# Minibinder mutants against a Streptomyces DUF6409 family protein

The target was a DUF6409 family protein from an unclassified Streptomyces.

Target sequence: MTSPASASATKLLPIGTVIRVRIAKGLSTRVGKAVILSHIDPTDPKSSYGVWFYPAGDAKAGQGGTVTLVFRKEITRVHGALDDLSERTLRHIDRGLRDFGPSHPVRITASSLRLRKRHARLSGI

Starting binder: GEEEEIEELEPEVFAQFERVPHIENGYARLLLSQLFDHVMGAREEYLATGTAEARSEYLDLLRLFNRGKRIHEAAVAAQ

Structure prediction before any mutation:
């Protein structure tokens, strides 16, 4: 008796969730991994997300990537939380977000992602 | 009754976002610029087709953009 399919289809994905996305733009399609960094509207489960997106070909080096808007329907797979990302990748994201300046909330969020990962390790989880 | 009245972007917001390059300082402005492009595309689709589905998509995106803009402005003001 296997687990039934999840009934929870429209929940807001939390910041730090690692996802796979497929973004169609005109005739081109971009596929890759992403990390959820923010919600456009955190009160709306169908809201879009600000993510750090690694197109296929870039994710392998733990470098590159861009800040991208992603709609829930463009998310093709939900991976685990920050445990799927290396420390090097998290530092790269944090460094990239600094280029947006101190006045946006994402820079604080990227730092919080780093701290949460380190905190979990220290707790022996 | 005008309960289905369409909320439009303020004229100043149109001018600001229509003329701002997609590459901007600040994370939130970059995302809002991308979202604005989706709003405009959905608006054109609604104007071209006139369907209830296209209208609903346009209105949903417009509402999201307006809420996102307010959230960003509030975050900037809190600094």
């Amino acid at each position: 008796m296997t687990s039934p399919a999840s009934a929870s289809a429209t929940k807001l994905l939390p910041i730090g969730t690692v996802i796979r996305v497929r973004i169609a733009k005109g005739l081109s399609t971009r596929v890759g991994k992403a990390v959820i960094l923010s919600h456009i509207d955190p009160t709306d489960p169908k809201s879009s997300y600000g993510v750090w997106f690694y197109p296929a070909g870039d994710a392998k080096a733990g470098q590159g990537g861009t800040v991208t808007l992603v709609f829930r329907k463009e998310i093709t797979r939900v991976h685990g939380a920050l445990d799927d990302l290396s420390e090097r990748t998290l530092r790269h994201i944090d460094r990239g977000l600094r280029d947006f300046g101190p006045s946006h909330p994402v820079r604080i969020t990227a730092s919080s992602l780093r701290l949460r990962k380190r905190h979990a390790r220290l707790s022996g989880i | 009754g005008e309960e289905e009245e369409i909320e439009e972007l303020e004229p100043e917001v149109f001018a600001q976002f229509e003329r701002v390059p997609h590459i901007e300082n600040g994370y939130a402005r970059l995302l809002l610029s991308q979202l604005f492009d989706h709003v405009m595309g959905a608006r054109e689709e609604y104007l071209a087709t006139g369907t209830a589905e296209a209208r609903s998509e346009y209105l949903d995106l417009l509402r999201l953009f307006n809420r996102g803009k307010r959230i960003h402005e509030a975050a900037v003001a809190a600094q």

All structures and outcomes below were computed predictions, and none was measured in an experiment.

## Binder helix 1

R19K was predicted to strengthen binding. Neither arginine nor lysine at this helix 1 position kept a lasting contact with the target, so the contacts did not explain the gain. The mutant became the parent sequence.

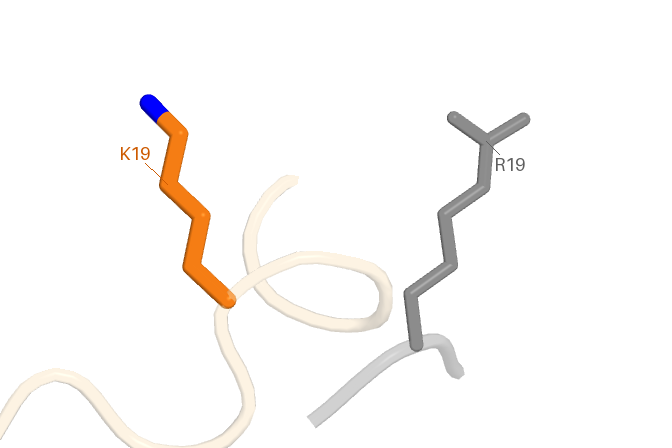
R19K, with the old binder laid onto the new pose and no target residue near enough to draw; close-ups show old side chains in gray, new ones in orange and target residues in blue. Throughout, dashed lines are the polar contacts of just the one model drawn; the text follows the consensus of the predictions, so the two can differ.

## Helices 2 and 3 near target I40 and F71

L35Q/E57F/L61I/G68S was predicted to diminish binding sharply. In helix 2, Q35 kept the leucine's contacts with target L69 and F71 and added a hydrogen bond to target S48. In helix 3, F57 lay against target K73 and E74, whereas the glutamate had only grazed K73. I61 still met target F71, and S68 lost the glycine's faint contact with target I40.

The binder also shifted. Its H38 gained contacts with target I23, V70 and the L69 backbone, but its Y27 lost packing against target S38 and V67, and its L30 left V67. These losses may have outweighed the gains, although no single replacement could be blamed. The parent sequence was retained.

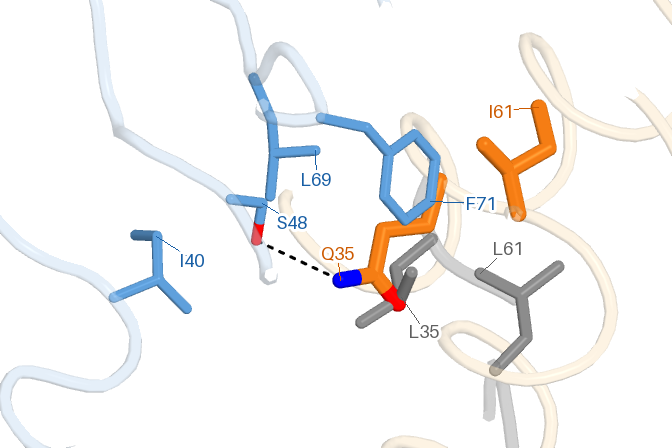
L35Q and L61I with target I40, S48, L69 and F71.

G68F was expected to be a much weaker binder. The phenylalanine rested on target I40, but binder L31 lost its contact with that residue, and binder I71 lost target D41. The ring probably crowded a space that glycine had left open, so the new contact came at the expense of existing ones.

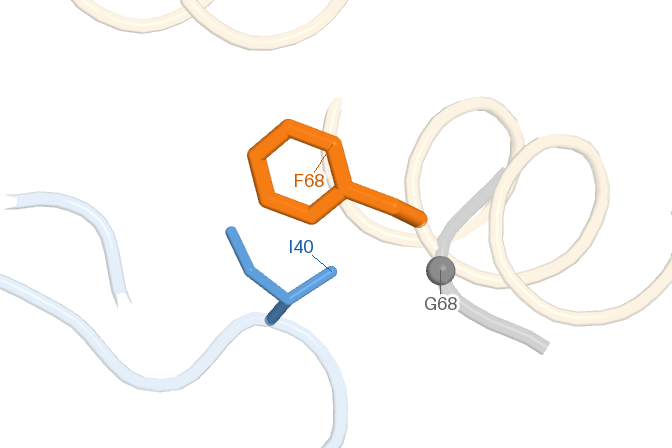
G68F with target I40.

L64F was predicted to weaken binding. The helix 3 leucine had lain against target loop residues I40 and S47. Phenylalanine kept S47 and reached target K46 and F71, but gave up I40, and the binder moved. The larger, nonpolar ring seemed to fit this loop poorly, and K19 remained the only replacement carried forward.

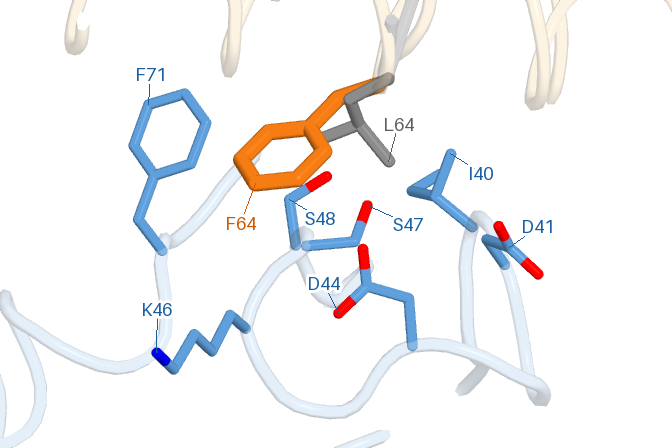
L64F with target I40, D41, D44, K46, S47, S48 and F71.

## Helix 2 and the target's strands

L31V was predicted to be very harmful. The leucine had reached from helix 2 into a largely nonpolar patch formed by target I40, G50, V67 and L69. With valine, the binder could not be placed reliably. The shorter side chain probably left the patch underfilled, and valine is also less favorable in a helix.

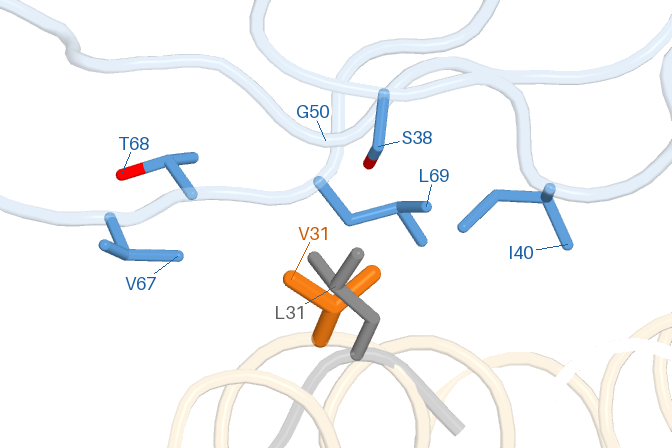
L31V with target S38, I40, G50, V67, T68 and L69.

For N25T/G26F/Q34Y/L35M, binding was predicted to weaken greatly. In the parent sequence, loop residue N25 had touched target H104, and G26, at the start of helix 2, had brushed target F100. Binder Q34 had hydrogen-bonded to the backbone of target V67 and L69, while binder L35 had covered target L69 and F71. The mutant had no dependable docked structure, and this result alone could not separate the replacements.

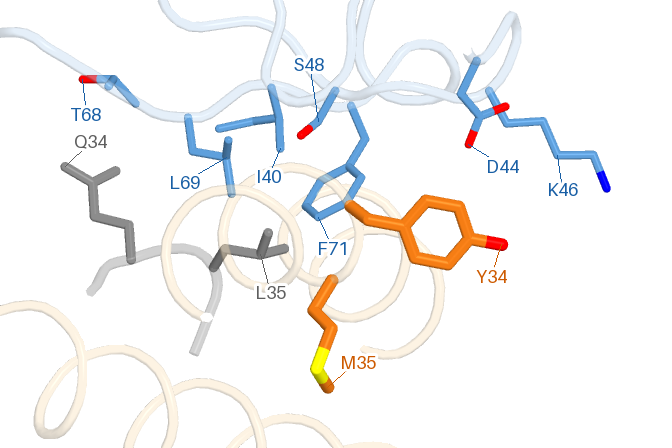
Q34Y and L35M, laid onto the earlier design's pose, with target I40, D44, K46, S48, T68, L69 and F71.

Q34Y alone was also predicted to diminish binding severely. The binder's placement was again uncertain, so this replacement was sufficient to account for the preceding result, though its companions might have been harmful too. Glutamine had both leaned on target L69 and bonded to the strand's backbone. Its flexible amide can donate and accept hydrogen bonds, and a bulky tyrosine probably could not reproduce that geometry.

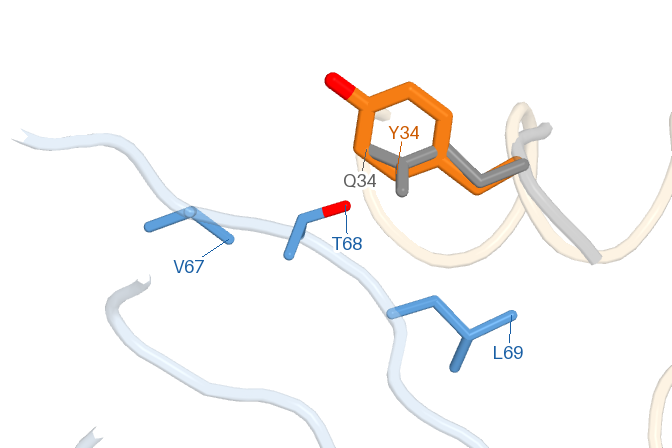
Q34Y with target V67, T68 and L69.

Y27N was expected to yield a far weaker binder. The helix 2 tyrosine had hydrogen-bonded to target S38 and nestled among target S38, V67, F100 and H104. Asparagine retained only F100. Although polar, it was apparently too short to reach S38 or to replace the ring's broad surface.

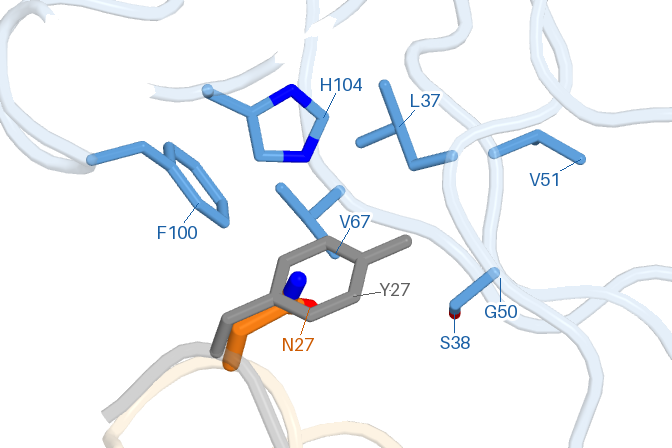
Y27N with target L37, S38, G50, V51, V67, F100 and H104.

A large predicted loss of binding followed L35I. Leucine had lain across target L69 and F71, whereas the isoleucine mutant had no reliable position on the target. Both residues are equally large and similarly hydrophobic, which suggested that shape mattered: isoleucine branches closer to the backbone.

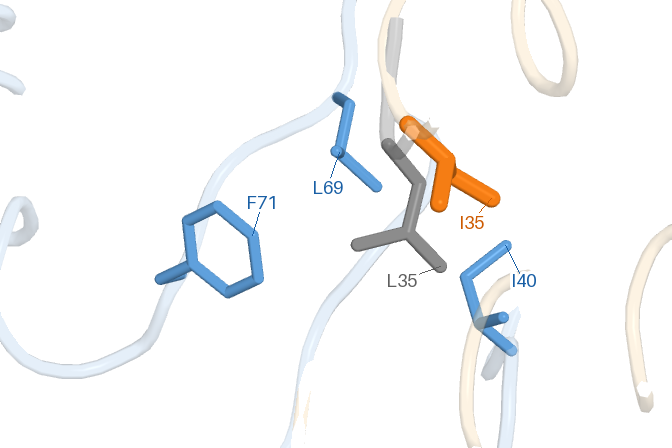
L35I with target I40, L69 and F71.

L35N was predicted to be very harmful as well, and its docking was also unresolved. Asparagine resembles leucine in outline, but its polar amide was probably a poor partner for the nonpolar side chains of target L69 and F71. Together, the two mutants implied a need for both leucine's shape and its hydrophobicity.

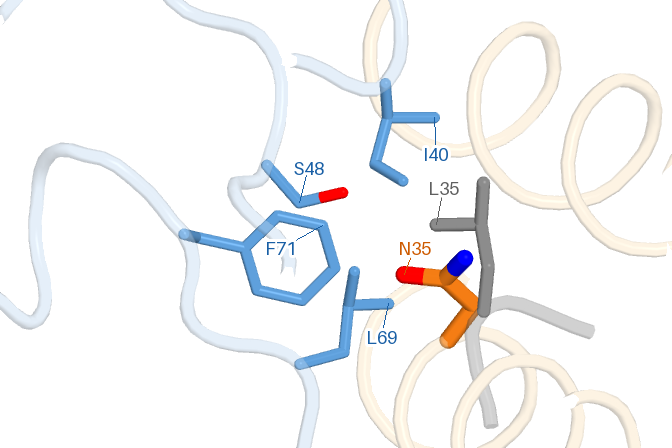
L35N with target I40, S48, L69 and F71.

H38M was predicted to weaken binding markedly. The histidine, farther along helix 2, had rested against target F71, and no trustworthy complex emerged with methionine. A flat ring may have suited that aromatic residue better than a flexible chain did.

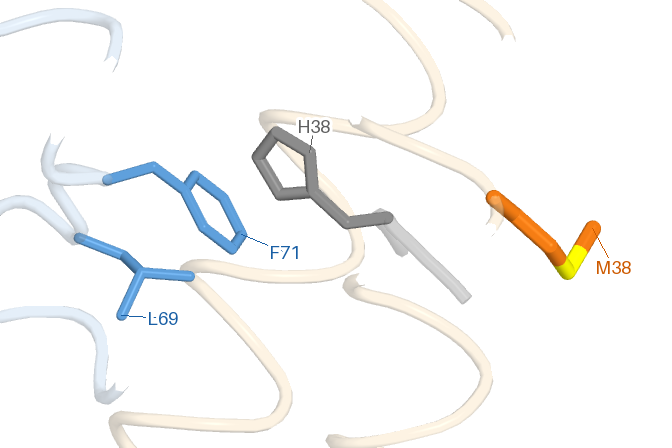
H38M, laid onto the earlier design's pose, with target L69 and F71.

L31F was expected to be a much weaker binder. Like valine, phenylalanine left the binder without a convincing placement on the patch of target I40, G50, V67 and L69. Since both a smaller and a larger hydrophobic residue fared badly, the site appeared closely matched to leucine. None of these mutants replaced the parent sequence.

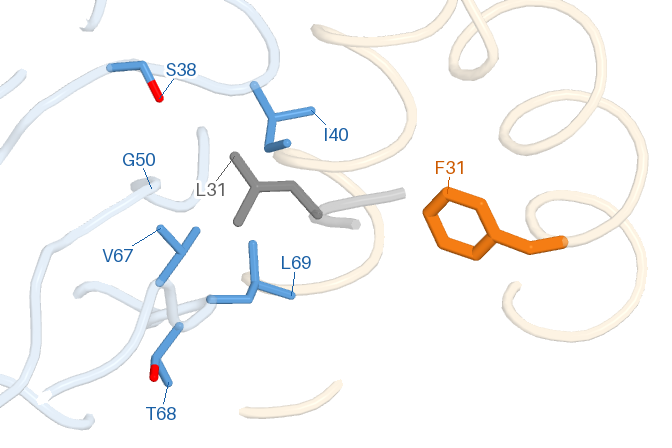
L31F, laid onto the earlier design's pose, with target S38, I40, G50, V67, T68 and L69.

## Helix 3 and the target loop around S48

L64H was predicted to boost binding. Histidine preserved the leucine's contacts with target I40 and S47 and added hydrogen bonds to the side chain and backbone of target S48. Unlike phenylalanine, its smaller, polar ring could apparently engage this serine-containing loop without giving up I40. H64 joined K19 in the parent sequence.

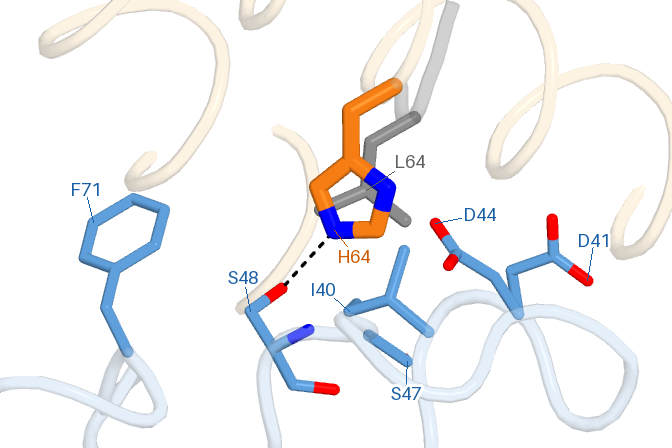
L64H with target I40, D41, D44, S47, S48 and F71.

## The interface rim and surrounding surface

S33T was predicted to be harmless, leaving binding about the same. Although position 33 lay in helix 2 beside binder Q34, neither serine nor threonine engaged the target consistently. The replacement was not kept.

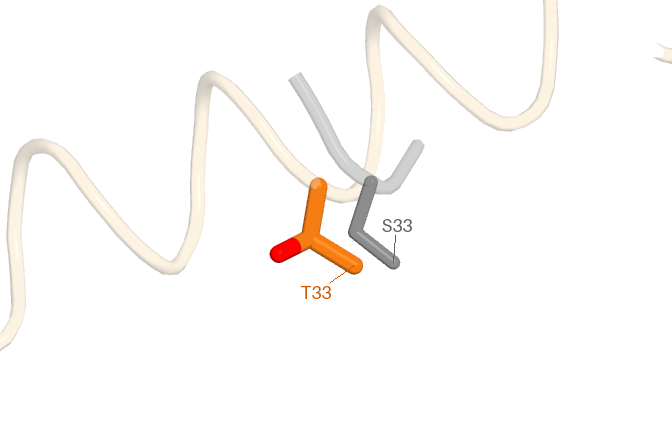
S33T, with no target residue close enough to draw.

E8R/N25D/D60S/N66R was predicted to strengthen binding. In the current parent sequence, N25 had no persistent target contact, whereas D25 touched target H104 and hydrogen-bonded to it. A carboxylate is a good acceptor for a histidine NH, which made this a plausible source of the gain. Binder positions 8, in helix 1, and 60 and 66, in helix 3, had no stable target contacts before or after. No mutant isolated N25D, so the credit belonged to the set, and all four replacements were carried forward.

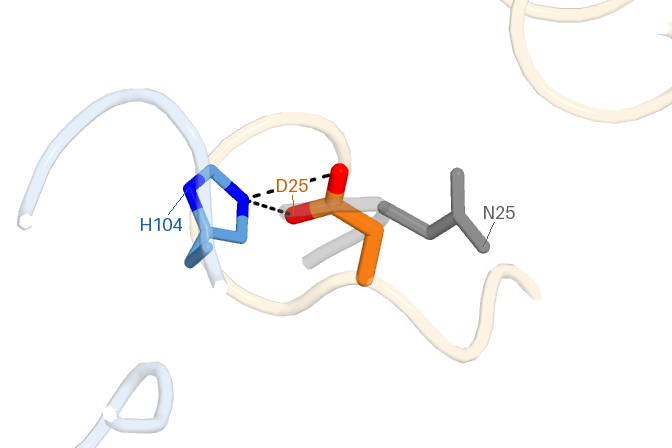
N25D with target H104.

H22R left predicted binding essentially unchanged. Neither side chain at this helix 1 position maintained contact with the target, and the parent sequence kept histidine.

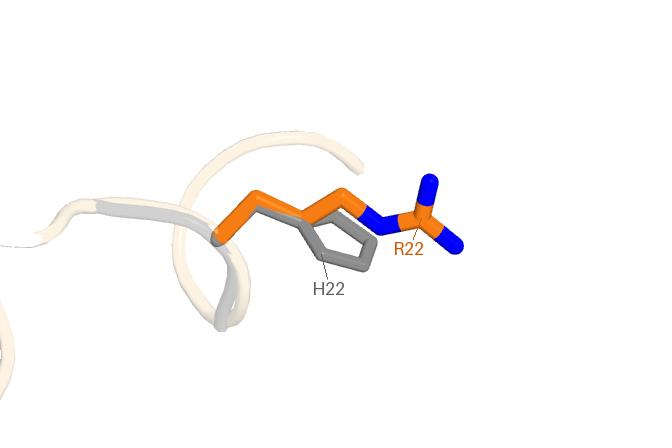
H22R, with no target residue near enough to be shown.

E44A was expected to bind about as well as the parent sequence. The helix 2 glutamate had no regular partner on the target, and alanine gained none, so removing the charge appeared to matter little. It was not adopted.

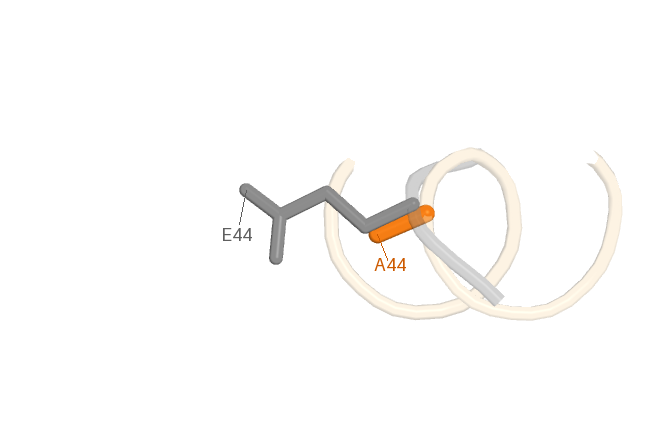
E44A, with no target residue within drawing range.

## The final interface

The best design carried E8R/R19K/N25D/D60S/L64H/N66R. It was predicted to bind much more strongly than the starting binder, and its interface was modelled with confidence.

Final binder: GEEEEIERLEPEVFAQFEKVPHIEDGYARLLLSQLFDHVMGAREEYLATGTAEARSEYLSLLRHFRRGKRIHEAAVAAQ

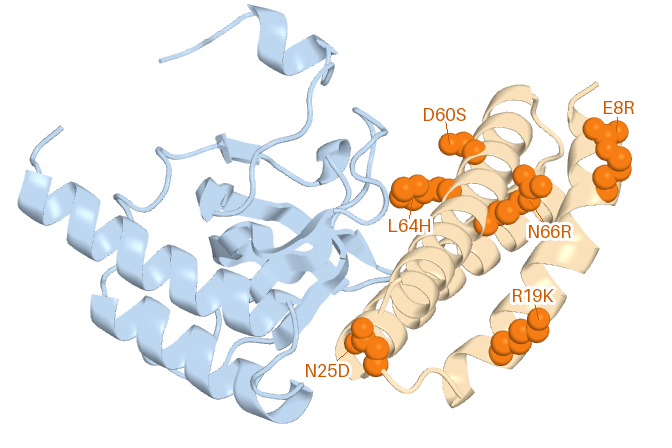
The final complex, with the target in pale blue, the binder in pale orange and side chains that differ from the start as orange spheres.

The predictions favored preserving the contact face of binder helix 2. This meant tyrosine at 27, bonded to target S38 and surrounded by target V67, F100, H104 and V106, and leucines at 31 and 35 for the nonpolar surface from target I40 to L69 and F71. It also meant glutamine at 34 for the target L69 backbone and histidine at 38 against target F71. Binder L30, never replaced, covered target V67.

Around that core, the predictions favored polar partners: histidine at binder 64 for target S48 and, less certainly, aspartate at binder 25 for target H104. The final model also had salt bridges from binder E57 to target K73 and from binder R67 to target D41, while binder L61 met target F71 and binder I71 met target D41. None of these helix 3 residues was tested alone.

The predictions argued against phenylalanine at binder 31, 64 or 68, tyrosine at 34, methionine at 38, shorter side chains at 27 or 31, and isoleucine or asparagine at 35. New contacts were favored when the existing packing survived, and disfavored when they came with its loss.